Antibody Fv design against an Alicyclobacillus universal stress protein

The target is a universal stress protein from Alicyclobacillus: MNQILFATDASVSAERAKDMVRHLLQSWPQAKLTVLYVTRSINAYEPASDESLDAERAAFKEIEELAEHEWFSEFPERVKCKHVYGEPAMVISLEAKEHGADLIVLGGRAVGQPDPLLTGSVSHGVLYISQVPVLVVKGDATPEFAAV

The starting Fv, numbered sequentially along each chain, is: VH: QVQLQQSDAELVKPGASVKISCKASGYNSTYYNMHWVKQKPEQGLEWIGYIDLYWGDTKYNEKFKGKATLTADKSSSTAYMQLNSLTSEDSAVYFCKMGLSSYWGQGTTLTVSS VL: DIVMTQSQKFMSTSLGNRVSVTCKASQNVGFWLAWFQQKPGQSPKTLIYSASFRASGVPDRFTGSGSGTDFTLTINNVQSEDLAEYFCQQYFSLPLTFGGGTKLEIK

This is the structural model for those sequences.
Amino acid sequence: MNQILFATDASVSAERAKDMVRHLLQSWPQAKLTVLYVTRSINAYEPASDESLDAERAAFKEIEELAEHEWFSEFPERVKCKHVYGEPAMVISLEAKEHGADLIVLGGRAVGQPDPLLTGSVSHGVLYISQVPVLVVKGDATPEFAAV
Amino acid sequence: QVQLQQSDAELVKPGASVKISCKASGYNSTYYNMHWVKQKPEQGLEWIGYIDLYWGDTKYNEKFKGKATLTADKSSSTAYMQLNSLTSEDSAVYFCKMGLSSYWGQGTTLTVSS
Amino acid sequence: DIVMTQSQKFMSTSLGNRVSVTCKASQNVGFWLAWFQQKPGQSPKTLIYSASFRASGVPDRFTGSGSGTDFTLTINNVQSEDLAEYFCQQYFSLPLTFGGGTKLEIK
């Protein structure tokens, strides 16, 4: 286990997923983590405009601060945060390919949340496209038992 | 939105070394891998390798191990490729490319001539 | 290494026509294929990623199709600015490899 890609939106479901990621980082001391925030865009890696995306850049900054100073603060030099644009299932899969990820971890909103980025459709899309193991973290599962 | 600016064309003698730079600018540019590609008209395009701009980790095409050395300066979002022991076979245009499906630099022409 | 073959080295067409550029991989690369356009004297530009998705700013007259080993870039309603060389590239596995290119000429 050398490269983990964690796609998240800092929701409550994302906090449960981050606990699993922390256990993976503890269990695999050589592993590095890319924390990925995706903003929907028609075109991969291209925002619609800088002004229309200021809120998303602020949301990414919040995730970056959480990941570096709270969630994964015990793993200095092993965590980077990245903000990308595009259709979530596709760009998560592209980013896994680019970084040579051994595992994709998806954290997301609970059932009934309005954010389509982290709905079941994104998880289904990533499972369909991806060539690497995908771990979808659901509520209340212990970190050691969550697996796809 | 993202731009890649490569260093100027180089004219060098056989046996020398050269260091080509590629500066990335734009939002979040430090978090990408920088790929390097060689282009000769007769031989097409060859992938040299990449460097992770954030961690400095590298991957090389086996054909270029020992010929090319990739380094990066994270604070300036600049990647470097050093080519050693230059021969006429190293004369080419060299491109940097950010990510697997992202932007290309403008190219740096290297001419190795006696 | 995965060999990418573009059997058509040159193609000639007229404005408004439809052309198809083909690319064949020596092994299954899934959807992990990109198409690039390189105009004379310029750097490459990404047209298509993941076999069929257009990059930003690419006109919808460019379409990519195929998966596995056989891929096609189709250019509908060819325009004068489409005078270029077209390359495929697989990114299924390292080392990344390119097709030999197809030069499109417009009469």

All structures and binding effects here are computed, not measured, and may be mistaken.

The first candidate changes Y to H at light-chain position 91, in CDR-L3, and is predicted to boost binding. Tyrosine rests against target L94, whereas histidine only grazes L94 and K97. The benefit may be indirect: heavy-chain H35 gains a hydrogen bond to target E98 as the heavy-chain N33 backbone loses its own. This becomes the template, the design that receives further substitutions.

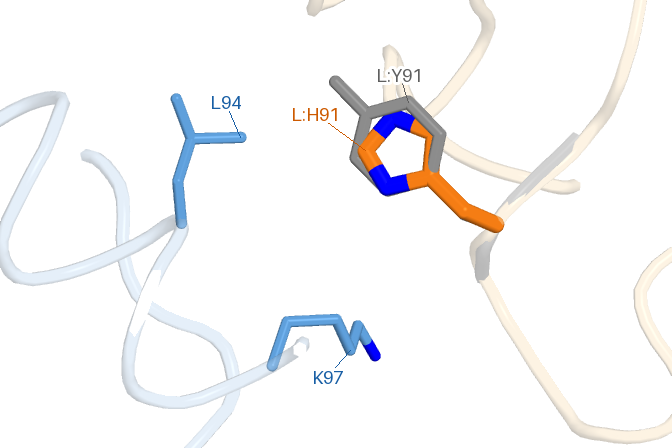
Light-chain Y to H at position 91, with the old side chain gray, the new one orange, and target L94 and K97 blue. Dashes in these pictures mark polar contacts in a single prediction; only those that persist from model to model count as bonds in the text.

In heavy-chain CDR-H3, G to L at position 99 with Y to F at position 103 leaves predicted binding about the same. Leucine adds packing against target Y45 and E98, but phenylalanine lacks the hydroxyl that bonded to E46, and heavy-chain L100 loses target E98. The gains and losses may cancel.

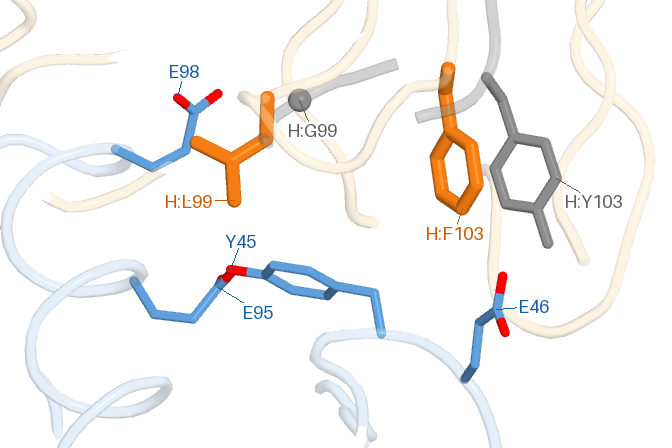
Heavy-chain G to L at position 99 and Y to F at position 103, with target Y45, E46 and E98.

The calculation is indifferent to Y to I at heavy-chain position 31 (CDR-H1) with S to H at light-chain position 50 (CDR-L2). Isoleucine keeps target K82 but gives up K80, C81 and a hydrogen bond to E64. Histidine reaches target I129 as well as M90, perhaps compensating.

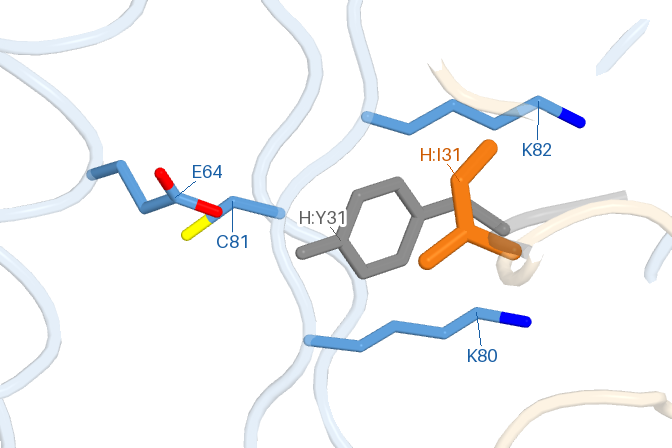
Heavy-chain Y to I at position 31, with target E64, K80, C81 and K82.

Pairing Y to D at heavy-chain position 103 with F to Y at light-chain position 53 (CDR-L2) is neither favored nor disfavored. Either light-chain ring lies against target M90. Aspartate makes no lasting contact, suggesting that tyrosine's hydrogen bond to target E46 is dispensable.

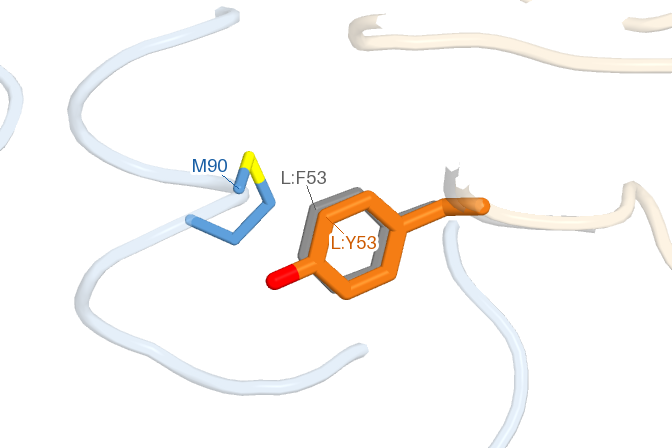
Light-chain F to Y at position 53, beside target M90.

D to W at heavy-chain position 52, in CDR-H2, is strongly disfavored by the calculation. Aspartate forms a salt bridge with target K80, while the tryptophan candidate cannot be placed reliably on the target. Lost charge and added bulk are plausible causes.

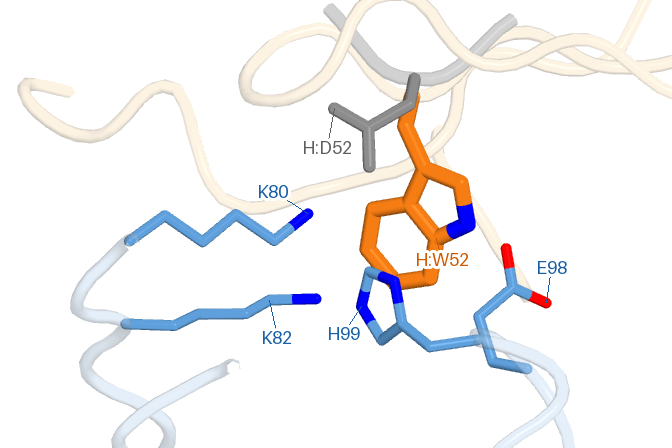
Heavy-chain D to W at position 52, overlaid on the template's pose, with target K80, K82, E98 and H99.

Light-chain substitutions W to H at position 32 (CDR-L1) and F to D at position 92 (CDR-L3) together have little predicted effect. Histidine keeps target K97 but loses S93 and L94. Aspartate retains the backbone hydrogen bond to target K97 and adds a salt bridge, which may offset the smaller ring.

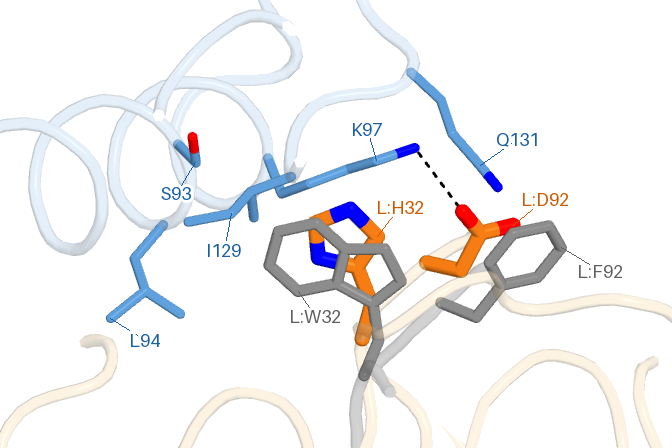
Light-chain W to H at position 32 and F to D at position 92, with target S93, L94 and K97.

Combining W to K at heavy-chain position 55 (CDR-H2) with H to Y at light-chain position 91 is predicted to diminish binding sharply. Tryptophan covers target K32, L33 and R78 through K80, and bonds to the E77 backbone; the candidate yields no trustworthy complex. Restoring tyrosine undoes an earlier gain, and lysine probably adds repulsion in this positively charged patch.

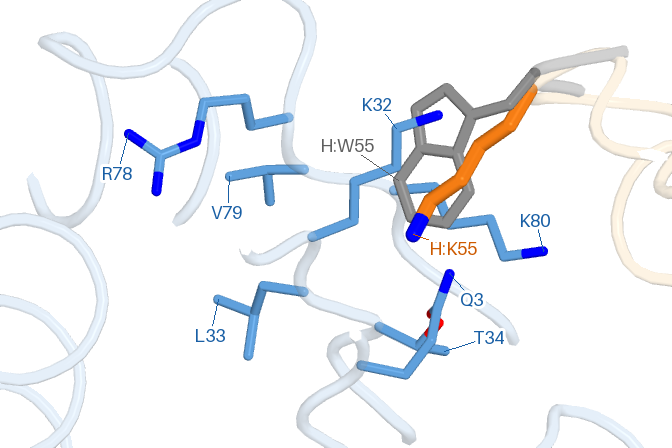
Heavy-chain W to K at position 55, overlaid on the template's pose, with target K32, R78, V79 and K80.

The calculation strongly disfavors D to E at heavy-chain position 52. The salt bridge to target K80 survives, but heavy-chain N28 loses its hydrogen bond and packing with target H83, and heavy-chain W55 loses target L33. The longer side chain may displace neighboring loops, so charge alone appears insufficient.

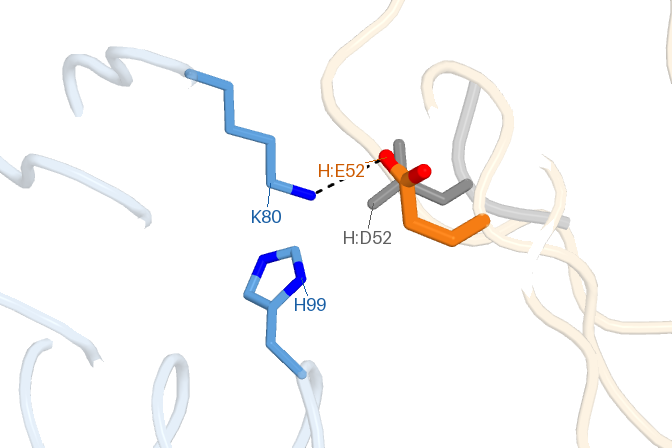
Heavy-chain D to E at position 52, with target K80 and H99.

With heavy-chain Y to D at position 31 and Y to W at position 54 (CDR-H2), predicted binding holds steady. Aspartate stays against target K82 and trades the E64 hydrogen bond for a backbone bond to K80, which either ring at heavy-chain position 54 also touches. Heavy-chain N28 again loses target H83, so that loss is not always decisive.

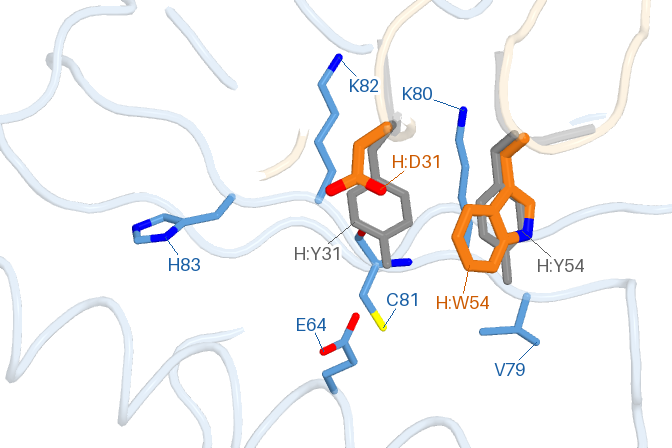
Heavy-chain Y to D at position 31 and Y to W at position 54, with target E64, K80 and K82.

Heavy-chain N to S at position 33 (CDR-H1), together with Y to F at position 103, is disfavored by the calculation. Serine still bonds to target E98, but asparagine's bond to that residue's backbone is gone, and phenylalanine loses target E46. The same phenylalanine appeared in a neutral pair, which points tentatively to serine.

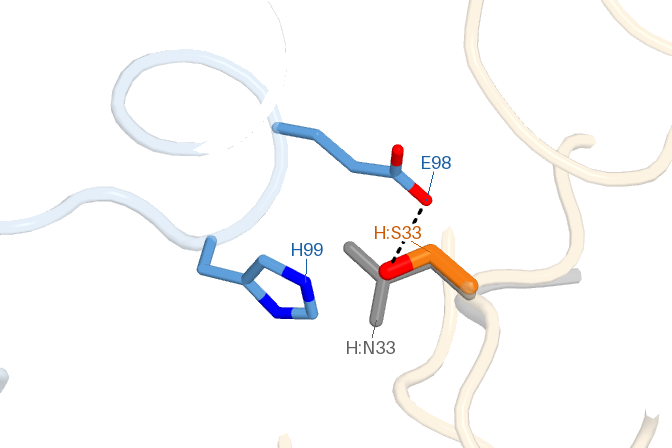
Heavy-chain N to S at position 33, with target E98 and H99.

Heavy-chain Y to S at position 31, together with W to F at position 55, is favored by the calculation. Serine gives up target E64, keeps K82 and bonds through its backbone to K80. Phenylalanine loses target L33 and E77 but still covers K32 and R78 through K80. Nearby, heavy-chain N28 gains packing with target F60 and a bond to the C81 backbone, while heavy-chain Y32 bonds to the target H83 backbone. Smaller side chains may let CDR-H1 settle against this strand, though neither substitution can be credited alone. The candidate becomes the template.

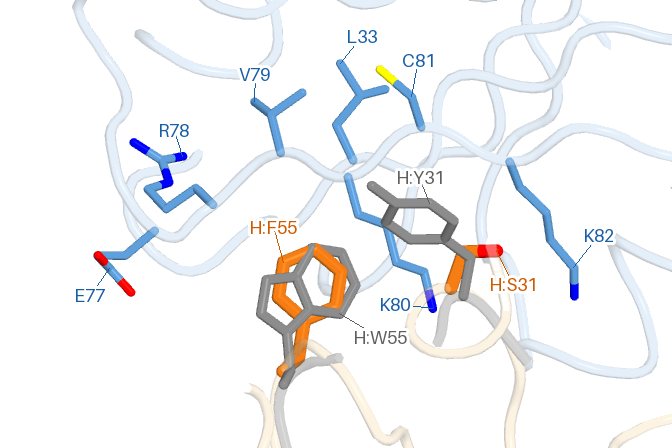
Heavy-chain Y to S at position 31 and W to F at position 55, with target L33 and E77 through K82.

N to T at heavy-chain position 33 plus Y to I at light-chain framework position 49 is predicted to diminish binding. Isoleucine preserves contact with target Y45. Threonine, like serine, bonds to target E98 but misses its backbone, and heavy-chain Y27 loses target R57 and H83. Asparagine's reach may matter here.

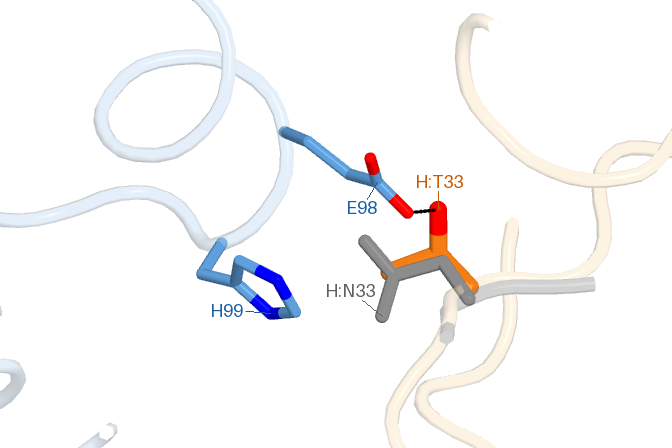
Heavy-chain N to T at position 33, with target E98 and H99.

Changing L to R at heavy-chain position 100, in CDR-H3, makes little difference to the prediction. Leucine sits against target Y45, L94 and E98. Arginine keeps L94, forms a salt bridge with target E95 and bonds to the A44 backbone, apparently an even exchange of packing for polar contacts.

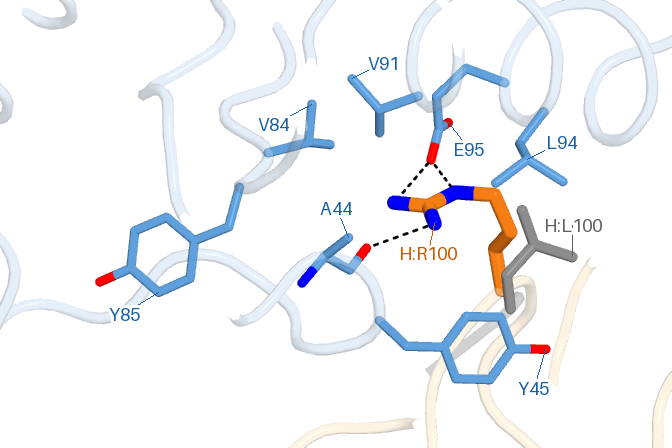
Heavy-chain L to R at position 100, with target A44, Y45, L94 and E95.

In heavy-chain CDR-H1, N to P at position 28 with S to Y at position 31 is heavily disfavored by the calculation. Proline cannot supply asparagine's hydrogen bonds to the target backbone at C81 and H83, and merely brushes H83. Tyrosine keeps target K82 but loses the K80 bond. Weaker pairing with this strand is the likely cause.

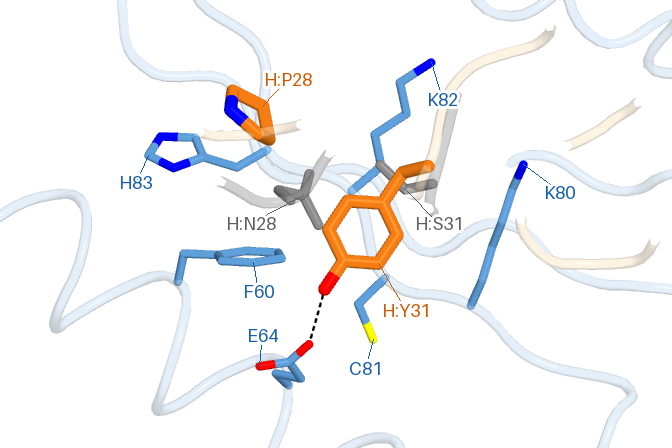
Heavy-chain N to P at position 28 and S to Y at position 31, with target F60 and K80 through H83.

S to L at heavy-chain position 31 with R to K at light-chain position 54 (CDR-L2) is expected to diminish binding. Lysine loses only a glancing contact with target N43. Leucine touches target K80 and K82 without serine's backbone bond, and heavy-chain N28 and Y32 lose their bonds to target C81 and H83, respectively. Bulk may unseat the loop in this template.

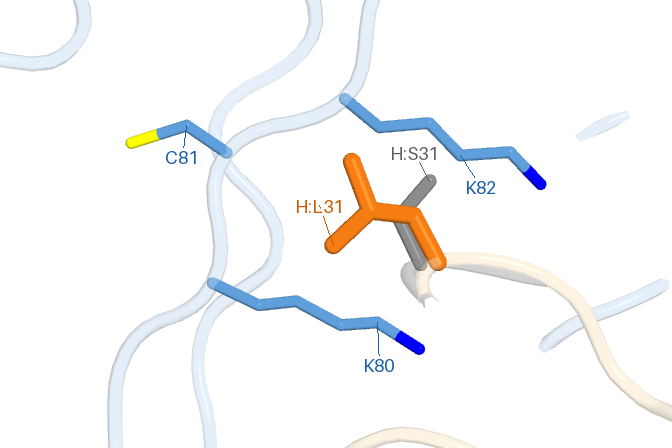
Heavy-chain S to L at position 31, with target K80, C81 and K82.

The best design carries light-chain H91 and heavy-chain S31 and F55, and is strongly favored over the start, with a confidently modelled interface: VH: QVQLQQSDAELVKPGASVKISCKASGYNSTSYNMHWVKQKPEQGLEWIGYIDLYFGDTKYNEKFKGKATLTADKSSSTAYMQLNSLTSEDSAVYFCKMGLSSYWGQGTTLTVSS VL: DIVMTQSQKFMSTSLGNRVSVTCKASQNVGFWLAWFQQKPGQSPKTLIYSASFRASGVPDRFTGSGSGTDFTLTINNVQSEDLAEYFCQQHFSLPLTFGGGTKLEIK

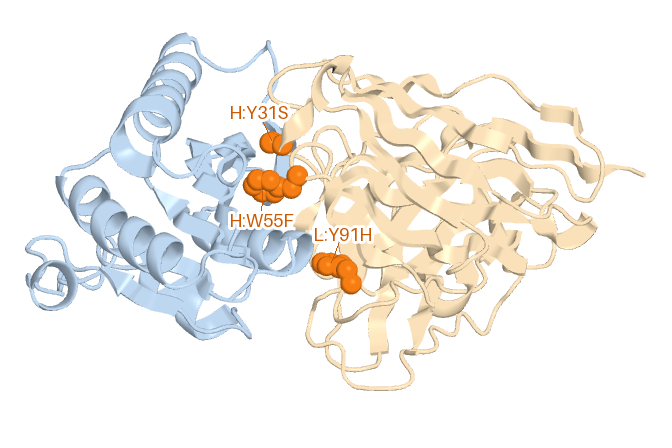
The final complex, with the target pale blue, the binder pale orange and the substituted side chains as orange spheres.

The predictions favor a binder whose heavy-chain loops fit closely against the target strand from V79 to H83 and the helix residue E98. That means hydrogen-bonding asparagines at heavy-chain positions 28 and 33, a short aspartate at 52 for target K80, and serine at 31 paired with phenylalanine at 55. Histidine is preferred to tyrosine at light-chain position 91, while contacts around target M90, L94 and K97 otherwise tolerate some exchange. The clearest thing to avoid is a larger side chain at heavy-chain position 52, even an acidic one. Paired substitutions also argue against heavy-chain proline at 28, renewed bulk at 31, serine or threonine at 33, and positive charge at 55.